Mutating a minibinder against Streptococcus D-alanine-poly(phosphoribitol) ligase

The binder covers an exposed strand edge and a neighbouring, largely hydrophobic patch on D-alanine-poly(phosphoribitol) ligase from Streptococcus. Its third strand pairs with that edge, and its helix lies across the patch. The structures and binding outcomes here are all model predictions, and experiments might tell a different story.

Target, possibly one domain of the enzyme: MLHDMIERIEHFAQVQADFPVYNILGDVHTYGDLKADSDALATYIDFLKIEEKSPVLVFGGQEYEMLASFVGLTKSGHAYIPVDQHTALERIEAILAIAEPSLIIAVGDFPLEITHIPIIKSAELKTIFAQQSDYHLTHSVKGDDNYYIIFTSGTTGQPKGVQISHDNCLVLPIG

Starting binder, 63 residues: DRYWRMDVIYDEGKKTLTAILYYYDDGRTTVVTMTFLVDDDDDEDFELALALAFPFFFLFPNR

Here is the predicted structure of the unmutated complex.
């Protein structure tokens, strides 16, 4: 089995493209949608030439674009840091200082004015997803690569990053 | 007051694993359903499908 999440999405997008994979309050997105949108983002990320394997912060809530961004980043070989749009500003600042992401994808309106990290805003992200691309998987997240990074409350009140590798994605450290 | 819960349902007949996420925020409820197709031999399929859903767990601002 090429047995990873990306290969499963690619397979079912071929054989069951219309199957609904994500439904938020009746707004339905399919395996075909997920493949197309994640391919478009992965292609765009590759053109940005950001640091190899660098983490990318994804800011928003429960929007489908969060899922599409997670898969697109995984395809392009980048760990994602999900951050909820209701997160306090000082906590977002702390996460940025600790994680030092190379890119921010703002599915929701990003609340900070940041100049040292590029930000893909919601309108631009929608334009990216609208592009048609057939992405070739060459450097997707694999093996010991970080799959995603979760920030928890630390004993001092500062966030701590918990890194989840591709091989250990179902075994999570206690934060 | 914000909180969440998640139900996970395996449907052997359809070969699907469904995560239903309920987000409660001051009287508003948002329901998200993620449904993954799985193979008959589901050990890694089940684990990988849950890994895709799990990061949404941290999109709930329940402290």
């Amino acid at each position: 089995m090429l047995h990873d999440m990306i290969e499963r999405i690619e397979h079912f997008a071929q054989v069951q493209a219309d199957f609904p994979v994500y439904n938020i309050l009746g707004d339905v997105h399919t395996y075909g949608d997920l493949k197309a949108d994640s391919d478009a983002l992965a292609t765009y990320i590759d053109f940005l030439k950001i640091e190899e394997k660098s983490p990318v912060l994804v800011f928003g809530g429960q929007e489908y674009e969060m899922l599409a961004s997670f898969v697109g980043l995984t395809k392009s070989g980048h760990a994602y840091i999900p951050v909820d749009q209701h997160t306090a500003l000082e906590r977002i600042e702390a996460i940025l200082a600790i994680a030092e992401p190379s890119l921010i994808i703002a599915v929701g309106d990003f609340p900070l004015e940041i100049t040292h990290i590029p930000i893909i805003k919601s309108a631009e992200l929608k334009t990216i997803f609208a592009q048609q691309s057939d992405y070739h998987l060459t450097h997707s997240v694999k093996g010991d690569d970080n799959y995603y990074i979760i920030f928890t409350s630390g004993t001092t009140g500062q966030p701590k990053g918990v890194q989840i590798s591709h091989d250990n994605c179902l075994v999570l450290p206690i934060g | 007051d914000r909180y969440w819960r998640m139900d996970v349902i395996y449907d052997e007949g359809k070969k699907t694993l469904t995560a239903i996420l309920y987000y409660y925020d001051d009287g508003r409820t948002t329901v998200v359903t993620m449904t993954f197709l799985v193979d008959d031999d589901d050990d890694e399929d089940f684990e990988l499908a849950l890994a895709l859903a799990f990061p949404f767990f941290f999109l709930f601002p329940n402290r």

Each round mutates the baseline, meaning the best design so far. Mutated residues always belong to the binder.

Round 1. With Tyr23 to Gln, Leu59 to Ile and Pro61 to Lys, predicted binding is about the same. Gln23 only grazes the target's Gln62, where the tyrosine packed. Ile59 keeps the target's Pro82 and Asp84 but trades Met66 for Gly61, and position 61 makes no lasting contact either way. The starting design remains the baseline.

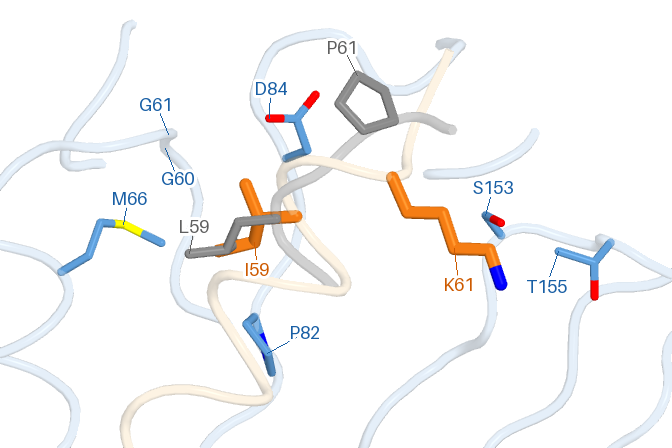
Leu59 to Ile and Pro61 to Lys near the target's Gly61, Met66, Pro82 and Asp84, with old side chains gray, new ones orange and target residues blue. Here and below, any dashes link polar atoms that lie close in one sampled model; the text counts only contacts that most of the models share.

Round 2. With Ala51 to Leu and Phe57 to Tyr in place, the binder plausibly binds better, according to the model. Alanine hardly reaches the target's Tyr147 and Tyr148, whereas leucine packs against both and against Met5. Position 57 stays off the interface, so filling this hydrophobic gap is the likelier explanation. Both mutations enter the baseline.

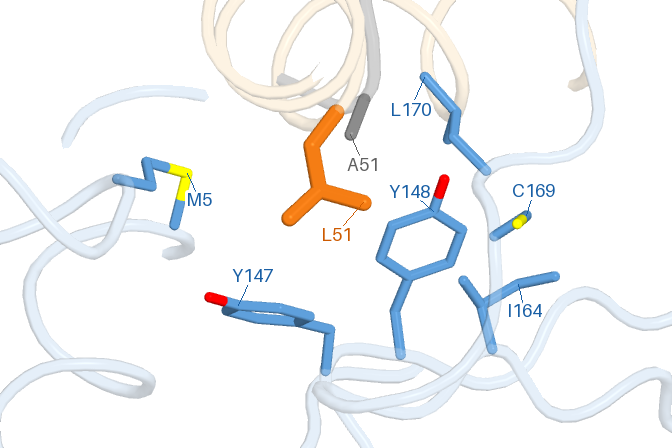
Ala51 to Leu beside the target's Met5, Tyr147 and Tyr148.

Round 3. Try Thr35 to Val, Asp45 to Glu and Phe58 to Ile, and modelled binding drops sharply. In the baseline, Thr35 pairs with the backbone of the target's Val21, Asp45 forms a salt bridge with its Arg8, and Phe58 rests on its Ile150. The variant has no reliable bound structure, so the damage can't be traced. The baseline stands.

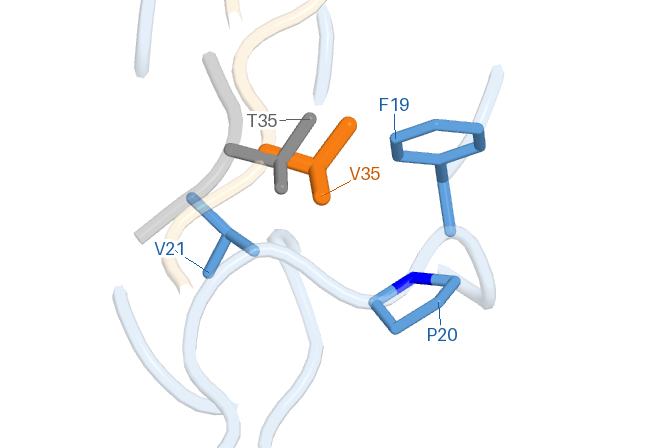
Thr35 to Val by the target's Phe19, Pro20 and Val21.

Round 4. For Val31 to Thr, Leu52 to Phe and Pro61 to Lys, the model reports impaired binding. Thr31 preserves the backbone hydrogen bond to the target's Leu25. Phe52 keeps the target's Met5 and swaps Leu67 for Val71, while Lys61 gives up proline's contact with Asp84. The binder's Leu51 and Leu59 also lose packing, which may mean the helix sits less snugly. None is kept.

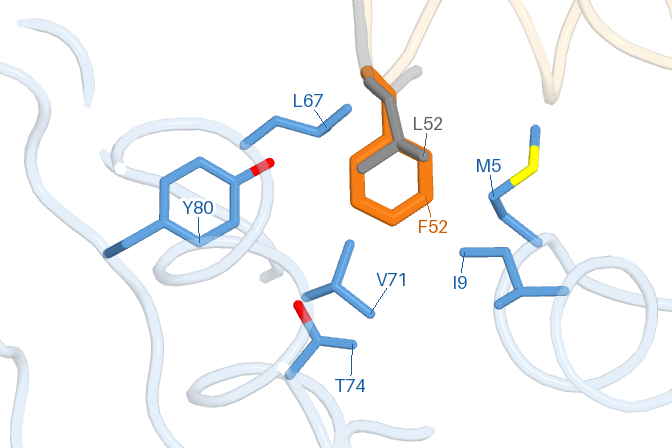
Leu52 to Phe among the target's Met5, Leu67 and Val71.

Round 5. The variant with Leu51 to Tyr and Pro61 to Asn is predicted to bind about as well as the baseline. Tyr51 meets the same target residues as leucine (Met5, Tyr147 and Tyr148), suggesting room for a ring but little reward for one. Asn61 lets go of the target's Asp84 at no evident cost. The baseline is unchanged.

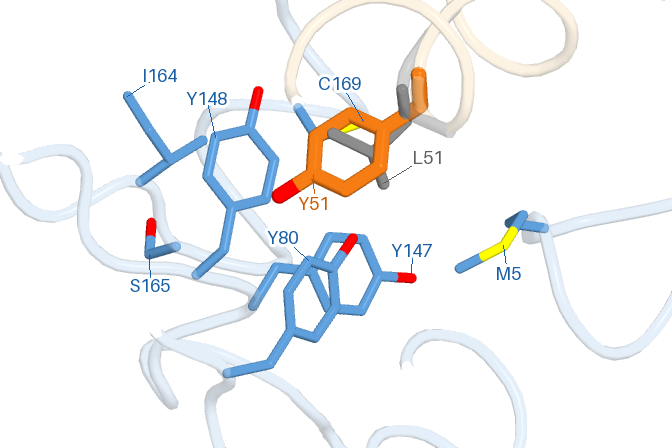
Leu51 to Tyr beside the target's Met5, Tyr147 and Tyr148.

Round 6. Here's the deal with Met34 to Trp and Leu52 to Met: predicted binding is far worse. Met34 had been lying against the target's Tyr22, and Leu52 against its Met5 and Leu67. A rigid indole may not fit where flexible methionine does, but without a trustworthy pose that is a guess. Both are dropped.

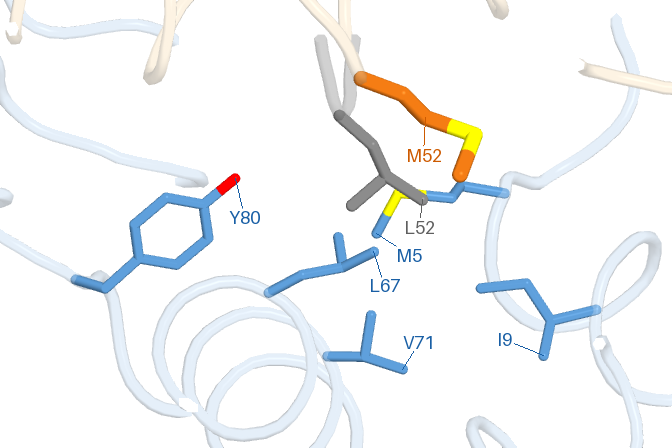
Leu52 to Met near the target's Met5, Ile9 and Leu67.

Round 7. With Leu37 to Trp and Asn62 to Tyr, the binder is expected to bind worse. Trp37 retains the target's Phe12, Gln16 and Phe19 and the backbone hydrogen bond to Tyr31, but no longer packs against that tyrosine. Tyr62 merely brushes the target. The binder's Val31 also loses its pairing with the target's Leu25, so the extra bulk may disturb the strand. Neither is kept.

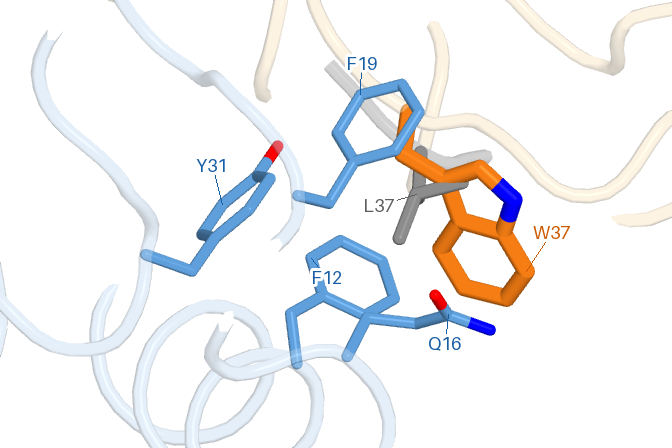
Leu37 to Trp among the target's Phe12, Gln16, Phe19 and Tyr31.

Round 8. Try Leu52 to Phe, Phe54 to Tyr and Leu59 to Ala, and binding rises, per the model. Phe52 now settles into a hydrophobic pocket, adding the target's Ile6, Ile9, Phe70, Val71, Thr74 and Tyr80 to Met5 and Leu67. Tyr54 moves from the target's Tyr148, Leu172 and Pro173 to Val171, and Ala59 keeps only Pro82. Phe52 was also in the weaker round 4 variant, so its fit seems to depend on its neighbours. Perhaps trimming position 59 lets the helix sit closer. All three join the baseline.

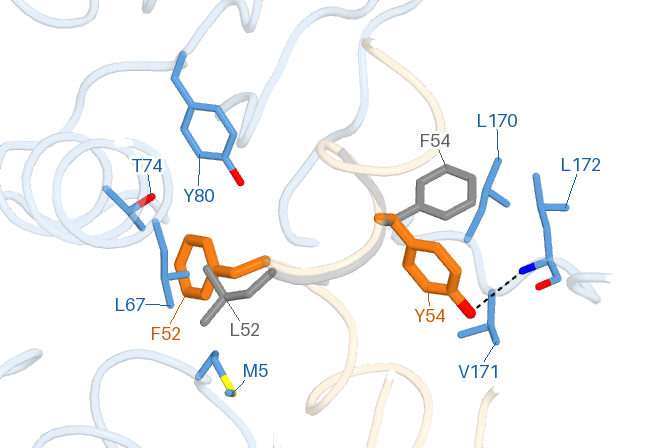
Leu52 to Phe and Phe54 to Tyr with the target's Met5, Leu67, Thr74, Tyr80 and Val171.

Round 9. For Thr16 to Ser, Tyr23 to Phe and Leu51 to Ala, the model gives severely impaired binding. Ser16 nearly loses the target's Phe19, while Phe23 still meets its Gln62. Ala51 leaves the target's Tyr147 and scarcely reaches Met5. Reopening the gap filled in round 2 is a plausible cause, though the binder's Phe36 also slips off the target's Met5 and Val21. The baseline stands.

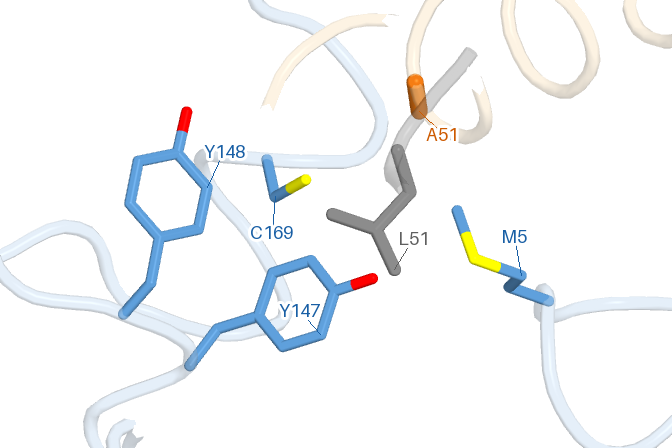
Leu51 to Ala beside the target's Met5, Tyr147 and Tyr148.

Round 10. The variant with Leu37 to Pro and Phe58 to Tyr is a weaker binder in the prediction. Pro37 holds the target's Phe12 and Tyr31 but loses Gln16, Phe19 and the backbone hydrogen bond to Tyr31. Proline lacks an amide hydrogen and suits strands poorly, which makes it the likelier culprit. Tyr58 shifts from the target's Leu172 to Ile150. Both are dropped.

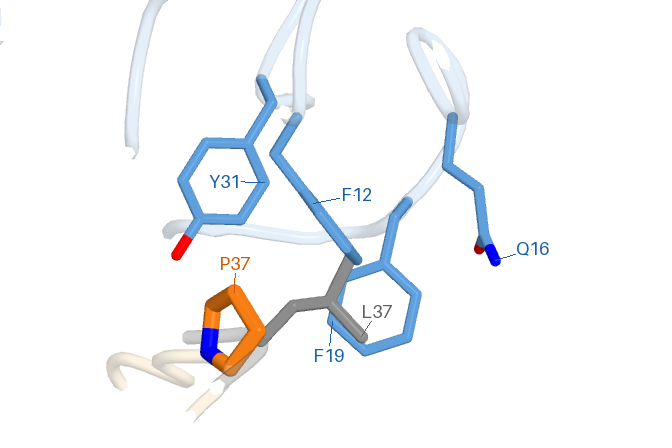
Leu37 to Pro among the target's Phe12, Gln16, Phe19 and Tyr31.

Round 11. With Val32 to Gln, Met34 to Trp and Val38 to Phe, predicted binding is much worse. No dependable pose emerges. Val32 had supplied nonpolar packing against the target's Tyr22, Ile24 and Gln62, which polar glutamine may do poorly, while Val38 was hardly involved. Trp34 is shared with round 6, making it suspect, though it never appears alone. None is kept.

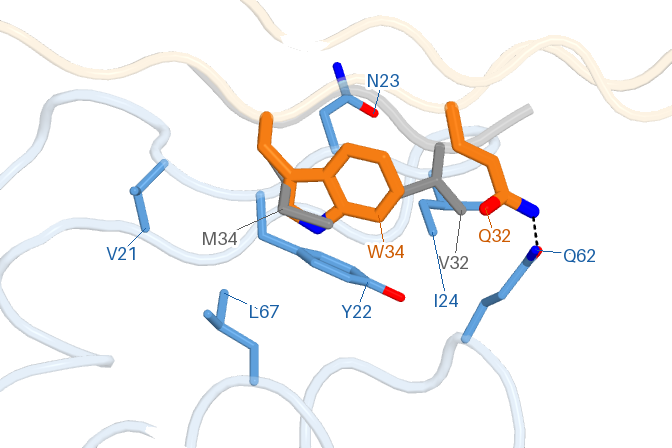
Val32 to Gln and Met34 to Trp near the target's Tyr22, Ile24, Gln62 and Leu67.

Round 12. With Arg5 to Tyr, Met6 to Tyr and Leu37 to Ile in place, the model suggests worse binding. Neither tyrosine engages the target. Ile37 keeps leucine's partners and adds a backbone hydrogen bond to the target's Arg8, so its own contacts don't explain the decline. Elsewhere, the binder's Phe36 comes off the target's Val21. The baseline stays.

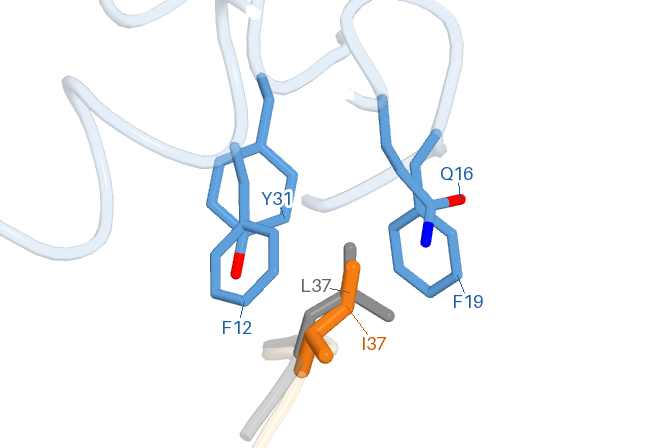
Leu37 to Ile among the target's Phe12, Gln16, Phe19 and Tyr31.

Round 13. Try Glu47 to Lys, Leu48 to Lys and Phe58 to Tyr, and modelled binding holds about steady. Lys47 packs against the target's Val171. Lys48 exchanges leucine's packing around the target's Met5 and Arg8 for a hydrogen bond to the His3 backbone. Tyr58 hydrogen-bonds to the backbone of the target's Leu172 to Ile174 loop. Gains and losses may cancel, and the baseline is unchanged.

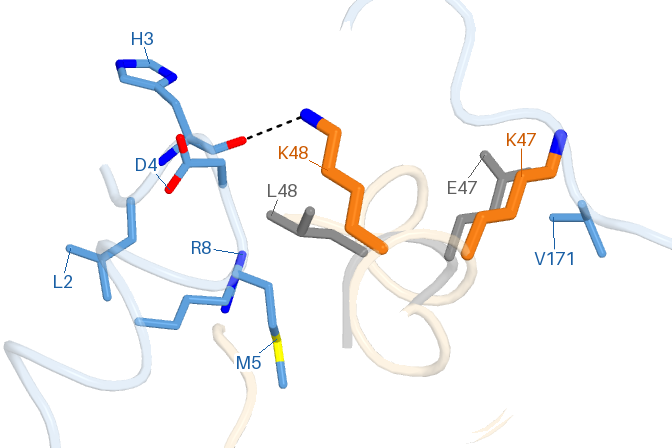
Leu48 to Lys and Glu47 to Lys near the target's His3, Met5, Arg8 and Val171.

Round 14. For Arg2 to His and Thr35 to Ile, the model reports greatly impaired binding. Shorter and mostly uncharged, His2 loses arginine's salt bridge to the target's Asp84 and its packing on His86. Ile35 keeps the target's Phe19 and Val21 and adds a backbone hydrogen bond to Tyr31, but neighbouring Phe36 loses the target's Val21. Either mutation could be responsible, and both are dropped.

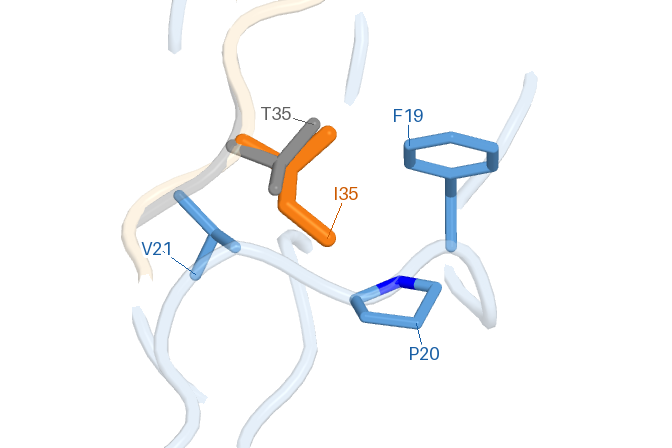
Thr35 to Ile by the target's Phe19, Pro20 and Val21.

Round 15. The variant with Phe58 to Tyr, Phe60 to Leu and Pro61 to Gln is predicted to be a stronger binder. Tyr58 spans the target's Tyr148, Ile150 and Leu172, where phenylalanine reached only Leu172. Leu60 largely withdraws from the target, and Gln61 makes no lasting contact. Removing proline may let the helix end settle, since the binder's Asn62 gains a backbone hydrogen bond to the target's Arg91 and its Arg63 meets Asp84 and Thr87. The binder's Arg2 loses its salt bridge, which therefore looks dispensable here. Tyr58 brought no overall gain in rounds 10 and 13, so credit goes to the combination, which becomes the baseline.

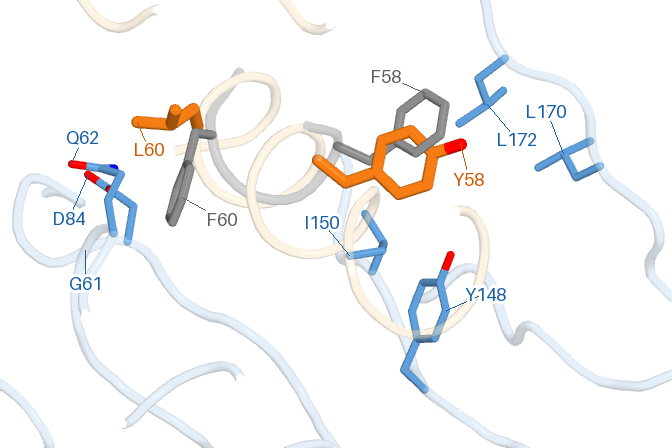
Phe58 to Tyr and Phe60 to Leu with the target's Asp84, Tyr148, Ile150 and Leu172.

Round 16. With Met34 to Phe, Leu37 to Pro and Ala49 to Phe, predicted binding is far worse. Phe34 keeps methionine's target partners, Tyr22 and Leu67, and Phe49 stays off the interface. Pro37 again loses the target's Gln16 and the hydrogen bond to Tyr31. The binder's Phe52 and Pro55 both leave the target's Phe70, hinting that the added bulk displaces the helix. None is kept.

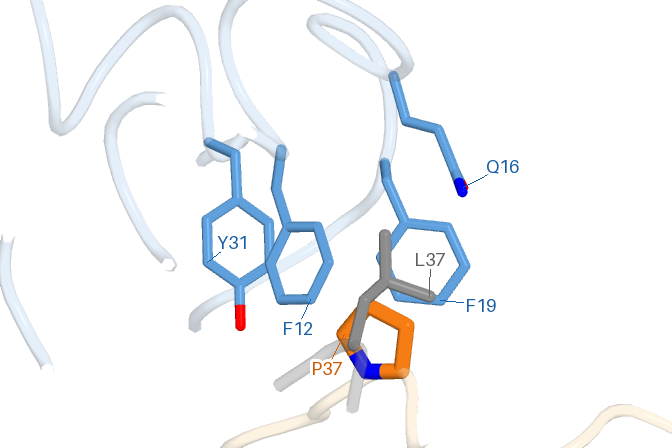
Leu37 to Pro in the target's cluster of Phe12, Gln16, Phe19 and Tyr31.

The best design is the one from round 15, carrying Leu51, Phe52, Tyr54, Tyr57, Tyr58, Ala59, Leu60 and Gln61. It is predicted to bind far better than the start, with a confidently modelled interface.

Final binder: DRYWRMDVIYDEGKKTLTAILYYYDDGRTTVVTMTFLVDDDDDEDFELALLFAYPFYYALQNR

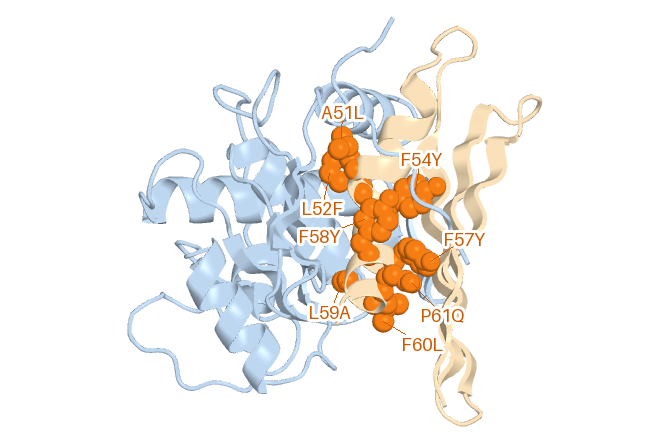
The whole final complex, with the target pale blue, the binder pale orange and side chains that differ from the start as orange spheres.

So what does this target want? Along the strand, the predictions favor backbone pairing of binder positions 31, 33 and 35 with the target's Leu25, Asn23 and Val21. They favor moderately sized side chains there: Val32 and Met34 against the target's Tyr22, Thr35 against its Phe19, and Leu37 between its Phe12 and Tyr31. The binder's Phe36 should stay on the target's Val21, since every variant seen to lose that contact fares worse.

On the helix, they favor leucine or tyrosine at 51 against the target's Met5 and Tyr147, and Phe52 in the pocket by its Leu67 and Val71, accompanied by Tyr54 and a small Ala59. The binder's Pro55 and Phe56 cover the target's Phe70, Tyr58 lies on its Tyr148 and Ile150, and an acidic Asp45 pairs with its Arg8.

They disfavor alanine at 51, aromatic rings at 34, valine or isoleucine at 35, and proline, tryptophan or isoleucine at 37. Each of these comes with other mutations, so treat them as warnings about combinations as much as about single residues.